Mutating a nanobody against a T9SS type A sorting domain-containing protein

The target is a T9SS type A sorting domain-containing protein from Bacteroidota.

Target sequence: MVKLKDKDKEEKARIDLEAVPNPTEYFTNVIVSFDYSKGTATLYDLSGRTISRTEIKGEKTIPVDLTNLPTGIYVVEIKTDTETGGVKVIKK

Starting nanobody, numbered sequentially along the chain: EVQLVESGGGLVQAGESLRLSCAASGSLSGLLAMGWYRQPPGKQREGVAAIDDDGITGYAESVKGRFAISKANAKNTVYLQMNSLRPEDTAVYYCKVLLRYGGYWGQGTQVTVSS

Structure prediction before any mutation:
């Protein structure tokens, strides 16, 4: 029995980030679906102000603390040696 | 691939208004936010305003009540209406677009506010 897993993706794999829980009252985990060796995770508010920036070194689950932030919309930007992407996080 | 082109900058007197435009070409699939940053002479780039994919806006404290961000239903264009301009608003203004996949910057447009 031969199992062929040659599932060709028609396009280059895209970064896909999720934040769980989202919305959150306290923190969220940003889930990184791809391999990387180094990068940064940056939390921004909607004015573009940097709230926090953390070096990341291959972690697939990146905790982001929003505990002391006002209710609102935030964005986590993940920049790595291979990909850049983002995810919107809603603070309740 | 996304390209961003800013326009609408120029030289104005304090108290006057300008409207900046940022036209995006290419696919905006996965759009999270569009926004404006500025870099004053000799200073670091700073956030000014952003609008998310649901139309929720945010502003830097220094521009609240004077600037308004919007995006057009004609699509892929974000605007910054800048009223009651002050000399400290002098900067190169940059458009930024953040997608789930990718982040893109425009080339910048100069705004100069004379007293």
């Amino acid at each position: 029995m031969v199992k062929l897993k040659d599932k060709d993706k028609e396009e280059k794999a895209r970064i896909d980030l999720e934040a769980v829980p989202n919305p959150t009252e306290y923190f969220t985990n940003v889930i990184v679906s791809f391999d990387y060796s180094k990068g940064t995770a940056t939390l921004y508010d909607l004015s573009g102000r940097t709230i926090s920036r953390t070096e990341i070194k291959g972690e697939k689950t990146i905790p982001v603390d929003l505990t002391n932030l006002p209710t609102g919309i935030y964005v986590v930007e993940i920049k790595t040696d291979t990909e850049t992407g983002g995810v919107k996080v809603i603070k309740k | 691939e996304v390209q961003l082109v800013e326009s609408g900058g120029g030289l104005v007197q304090a108290g006057e208004s300008l409207r900046l435009s940022c036209a995006a070409s290419g696919s905006l699939s996965g759009l999270l936010a569009m926004g404006w940053y500025r870099q004053p002479p000799g200073k670091q780039r700073e956030g000014v305003a952003a609008i998310d994919d649901d139309g929720i806006t945010g502003y830097a404290e220094s521009v609240k009540g004077r600037f308004a961000i919007s995006k057009a239903n004609a699509k892929n264009t974000v605007y910054l209406q800048m009223n009651s301009l002050r000399p400290e608003d002098t900067a190169v203004y940059y458009c930024k677009v953040l997608l789930r996949y990718g982040g893109y910057w425009g080339q910048g447009t100069q705004v100069t506010v004379s007293s």

Every structure and outcome here comes from a model's prediction, and none from an experiment.

1. The binder changes A to F at position 33 and I to E at position 56, and predicted binding is higher. In CDR1, A33 has no steady contact, whereas F33 reaches the target's hydrophobic V75. In CDR2, I56 lies against target L46 and I73, and E56 keeps only I73. The new aromatic contact is a plausible source of the gain, although the mutations are not tested separately. Both enter the parent sequence, the best design so far, on which the next step builds.

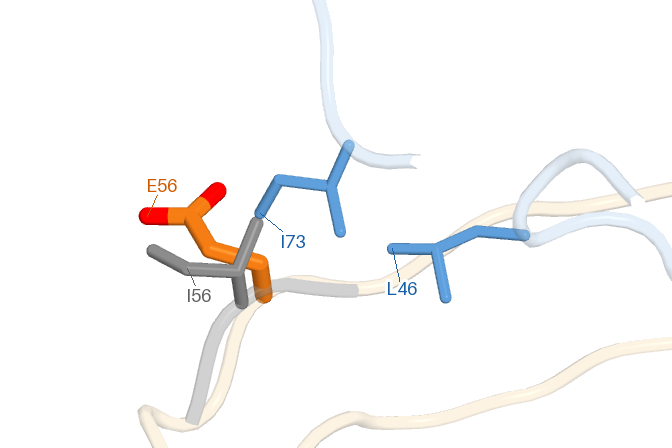
I to E at position 56 beside target L46 and I73, with the old side chain gray, the new one orange and target residues blue. In every panel, a dashed line is a polar contact in that particular model; the text goes by what most predictions agree on, which may be fewer bonds.

2. It would seem that K to W at position 96 with Y to E at position 104 leaves predicted affinity much lower. In the parent's CDR3, K96 forms a salt bridge with target E77, while Y104 has no consistent partner. The variant cannot be placed reliably on the target, so its contacts are unknown. Tryptophan cannot replace the charge pair, which may explain the loss.

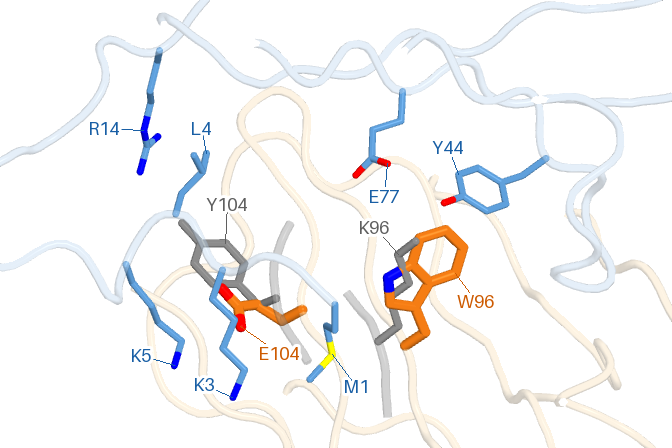
K to W at position 96 and Y to E at position 104, with target residues including R14, Y44 and E77.

3. Changing F to L at position 33 and Y to E at position 101 leaves the nanobody a weaker binder in the prediction. Residue 33 trades target V75 for L46, and residue 101 in CDR3 trades target R14 for I15. Leucine may cover the hydrophobic surface less well than a ring, or glutamate may sit poorly near target D16. The parent sequence stays.

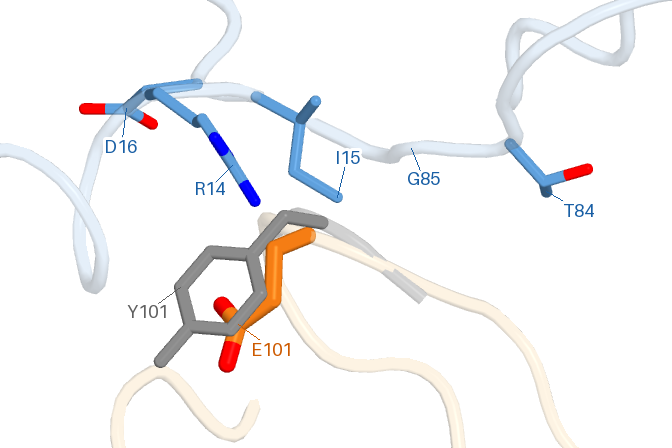
Y to E at position 101, with target R14, I15, D16, T84 and G85.

4. If the binder takes on F to E at position 33 and A to R at position 50, its engagement with the target is expected to be severely impaired. In the parent, F33 rests on target V75 and CDR2's A50 on target L46. No dependable binding arrangement emerges for the variant. Both mutations bring charge to a nonpolar patch, where shedding water would probably be costly.

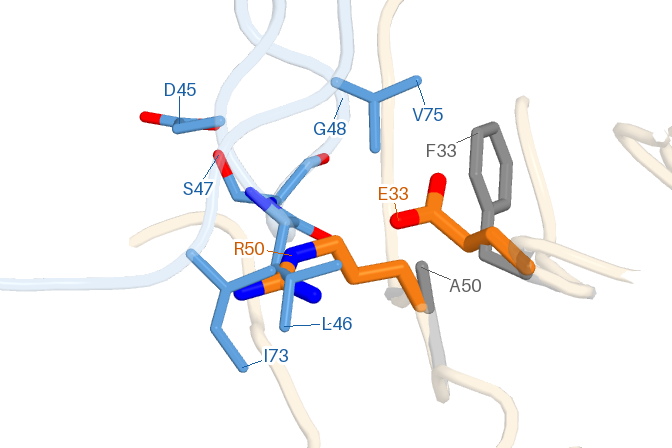
F to E at position 33 and A to R at position 50, overlaid on the parent's pose near target L46, I73 and V75.

5. For G to D at position 102, predicted binding is much lower. This CDR3 residue makes a backbone-to-backbone hydrogen bond with target T84 both before and after, so the contacts do not explain the drop. Glycine fits tight spaces and adopts backbone angles that other residues resist, and either property may matter here.

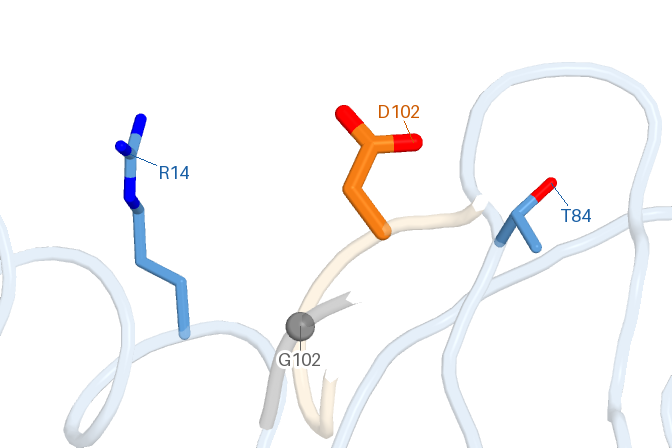
G to D at position 102, with target R14 and T84.

6. It would seem that K to V at position 96 leaves computed affinity far lower. Short, neutral valine cannot keep the salt bridge to target E77, and the model finds no convincing placement for the variant. Because this mutation comes alone, it points to the lysine itself, most likely its charge and reach, which also fits step 2.

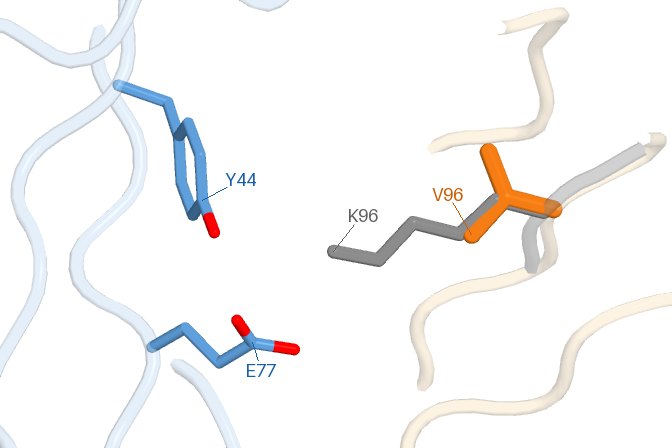
K to V at position 96, overlaid on the parent's pose beside target Y44 and E77.

7. Changing L to R at position 99 and Y to R at position 101 makes the nanobody a much stronger predicted binder. In CDR3, L99 has a backbone hydrogen bond with target G86, while R99 only grazes target G85 and G86. Residue 101 moves from target R14 to I15 and D16. A positive side chain near that aspartate may be favorable, consistent with the glutamate in step 3, but no salt bridge is seen and neither arginine is tested alone. Both join the parent sequence.

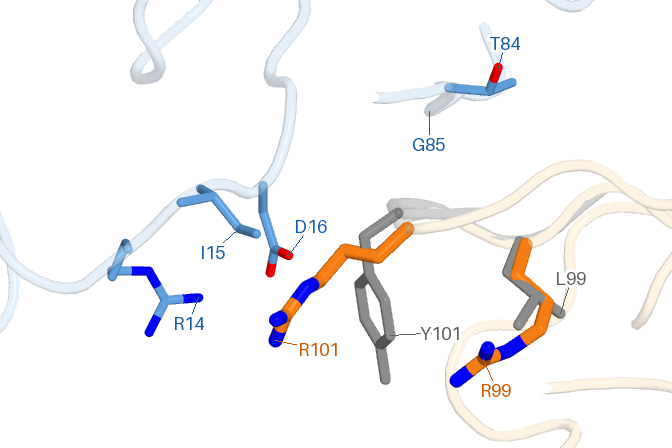
L to R at position 99 and Y to R at position 101, with target R14, I15, D16, T84 and G85.

8. If the binder takes on L to T at position 32 and L to I at position 98, its engagement is predicted to be impaired. In CDR1, T32 keeps leucine's contacts with target G86 and V87, adds V75 and K88, and hydrogen-bonds to the G86 backbone. In CDR3, I98 keeps target E77 and adds G86. However, binder R100 loses its backbone hydrogen bond with target G86. Disturbed backbone pairing may outweigh the added contacts.

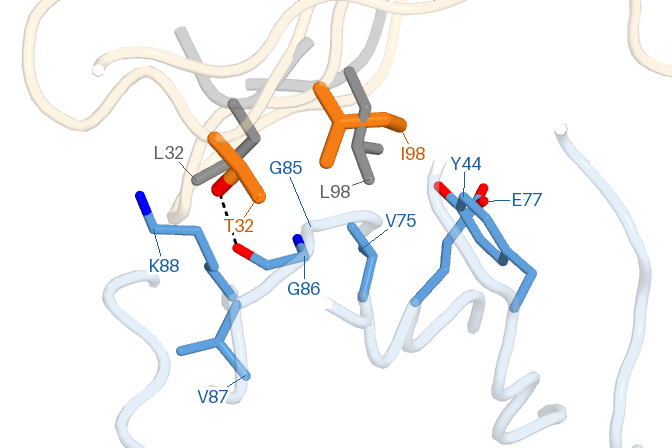
L to T at position 32 and L to I at position 98, with target residues including V75, E77, G86, V87 and K88.

9. For G to K at position 102 with G to S at position 103, modelled binding is far lower. The backbone hydrogen bond from residue 102 to target T84 gives way to a faint contact. Residue 103, which only skims target T84 as glycine, skims E77 too as serine. This again suggests that position 102 has little tolerance for a side chain, although the serine may contribute.

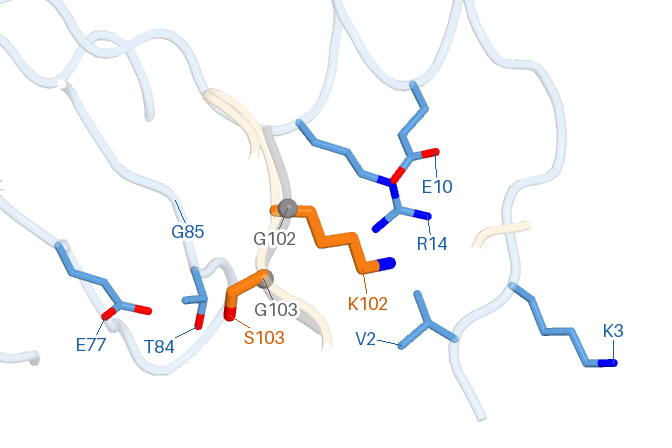
G to K at position 102 and G to S at position 103, with the parent overlaid on the new pose near target R14, E77 and T84.

10. It would seem that G to A at position 58 leaves predicted affinity higher. In CDR2, glycine hardly reaches target L46 and S47, whereas alanine settles against both. Binder F33 also gains contact with target L46, and binder D52 with target K88. The added methyl group probably fills a small gap beside the target loop. A58 is carried into the parent sequence.

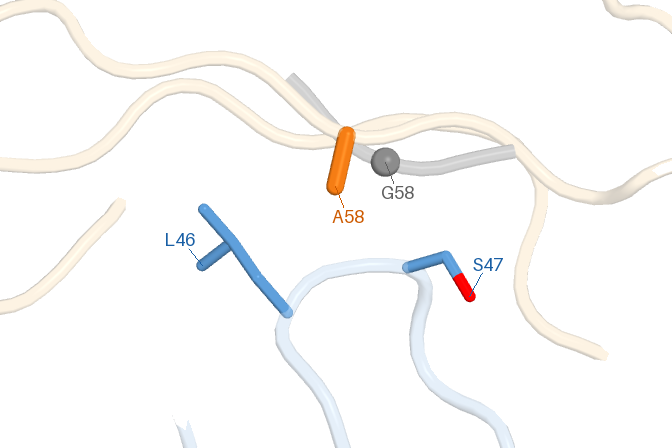
G to A at position 58, with target L46 and S47.

11. Changing Y to N at position 59 leaves the nanobody about as good a binder in the model. Either side chain at this CDR2 position only brushes target S47, which suggests that the ring adds little. Binder D52 loses its close packing with target K88 at no evident cost. The parent sequence keeps Y59.

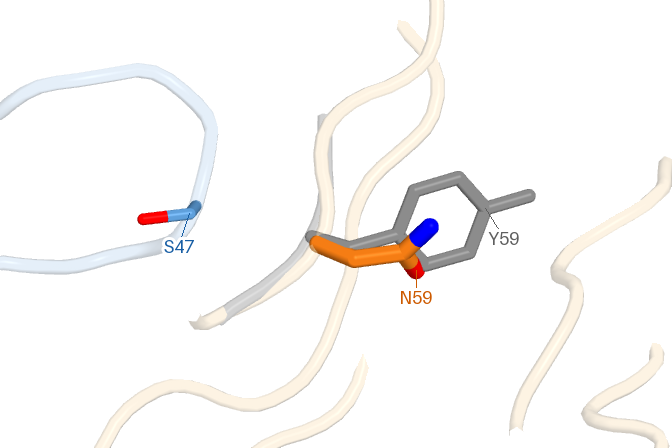
Y to N at position 59, with target S47.

12. If the binder takes on R to L at position 99 and G to Y at position 102, its engagement is expected to be greatly impaired. In the current parent, R99 and G102 make backbone hydrogen bonds with target G86 and T84, respectively. The variant's placement is too uncertain to read contacts from. Leucine supports the G86 bond in earlier designs, so suspicion falls on the bulky tyrosine, though undoing part of step 7 may also cost something.

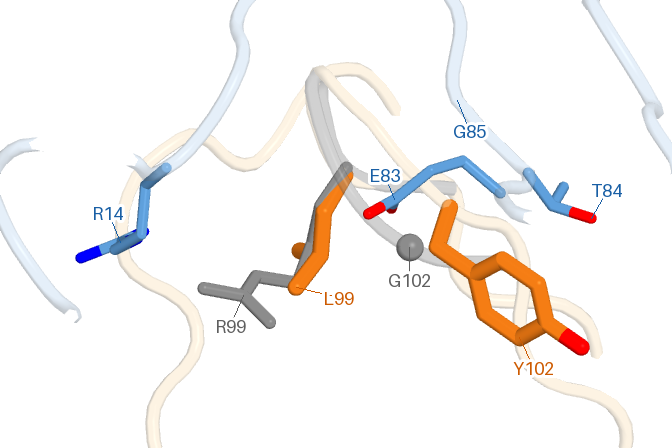
R to L at position 99 and G to Y at position 102, overlaid on the parent's pose near target R14, E83, T84 and G85.

13. For E to D at position 56, predicted binding is roughly steady. Both acids lie against target I73, so the exact length of this side chain seems unimportant. As in step 11, packing between binder D52 and target K88 disappears without a clear penalty. E56 stays in the parent sequence.

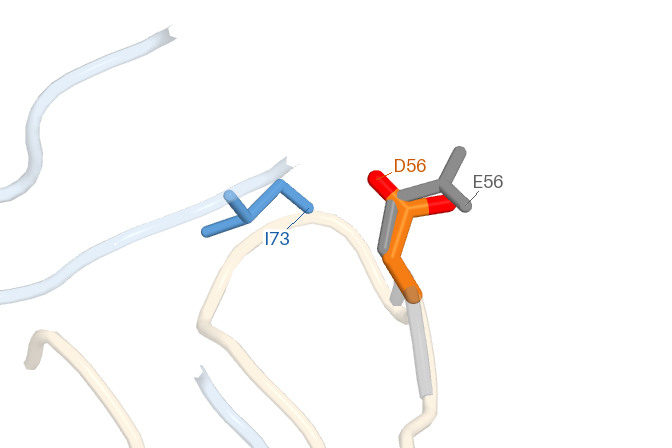
E to D at position 56, with target I73.

14. It would seem that D to E at position 53 with L to Y at position 98 leaves modelled affinity much lower. In the parent, CDR2's D53 forms a salt bridge with target K88, and L98 leans on target E77. The variant yields no trustworthy complex. Since glutamate preserves the charge, crowding by tyrosine is a reasonable guess, and step 8 also hints that shape matters at position 98. Neither step isolates that position.

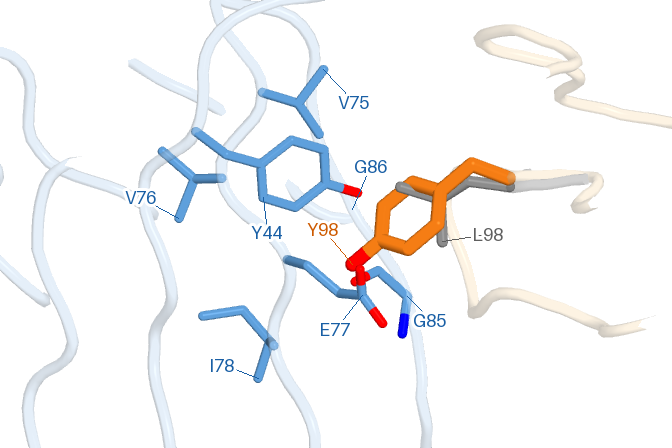
L to Y at position 98, overlaid on the parent's pose near target Y44, V75, E77 and G86.

15. Changing A to L at position 50 and D to W at position 52 leaves a far weaker predicted binder. Residue 50 shifts from target L46 to S47 and G48. W52 contacts target L46, V75 and K88 and hydrogen-bonds to the L46 backbone, but gives up aspartate's salt bridge with K88. Binder Y37 gains contacts, while binder L32 loses target V87 and binder F33 loses target Y44 and L46. The extra bulk may displace well-fitted neighbors, and the lost charge may add to the damage.

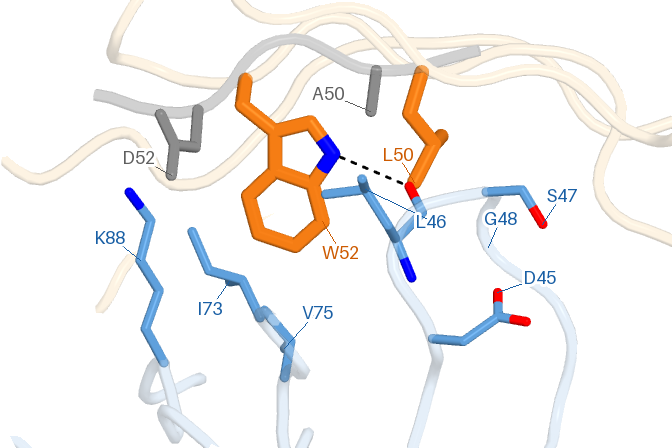
A to L at position 50 and D to W at position 52, with target residues including L46, S47, G48, V75 and K88.

16. If the binder takes on S to G at position 29, its engagement is expected to be largely preserved. This CDR1 residue has no lasting contact with the target in either form, which probably explains the indifference. The mutation is not carried forward.

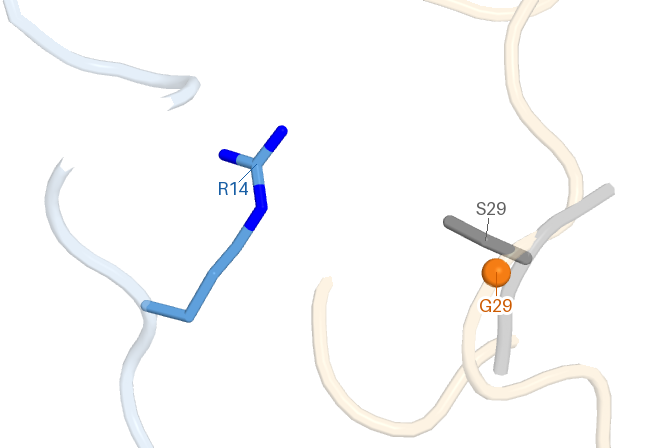
S to G at position 29, with target R14.

The best design overall is the parent sequence established in step 10, which differs from the start by carrying F33, E56, A58, R99 and R101. It is predicted to bind far better than the starting nanobody, and its interface is modelled with confidence.

Final sequence: EVQLVESGGGLVQAGESLRLSCAASGSLSGLLFMGWYRQPPGKQREGVAAIDDDGETAYAESVKGRFAISKANAKNTVYLQMNSLRPEDTAVYYCKVLRRRGGYWGQGTQVTVSS

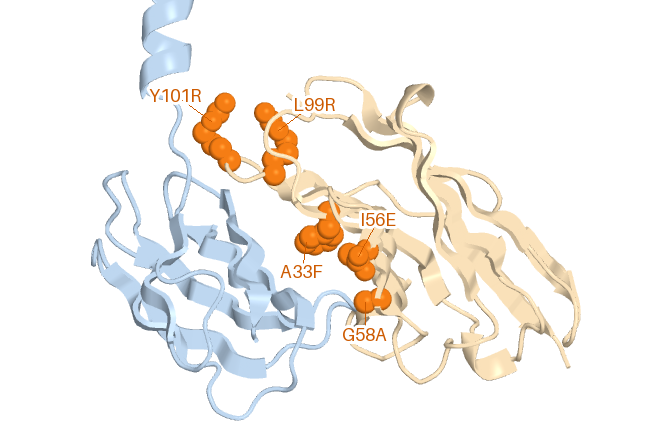
The whole final complex, with the target pale blue, the binder pale orange and side chains that differ from the start as orange spheres.

The predictions favor a binder whose CDR3 pairs backbone to backbone with the target strand containing T84 and G86, through binder positions 99, 100 and 102. Glycine is preferred at 102, since every variant replacing it fares far worse. Arginines at 99 and 101 help as a pair, with R101 lying against target R14 and I15 in the final complex. Complementary charges accompany this pairing: binder K96 meets target E77 and hydrogen-bonds to target Y44, while binder D52, D53 and D54 gather around target K88.

On the target's nonpolar surface, the favored binder has an aromatic F33 against Y44, L46 and V75, with small alanines at 50 and 58 beside target L46. It keeps L32 against target G86 and V87, and L98 against target E77. Binder positions 29, 56 and 59 tolerate the substitutions tried. The predictions argue against removing K96 or giving position 102 a side chain. Less directly, because these mutations come in pairs, they also discourage charge at 33, large residues at 50 and 52, an acid at 101, and reshaping the leucines at 32 and 98.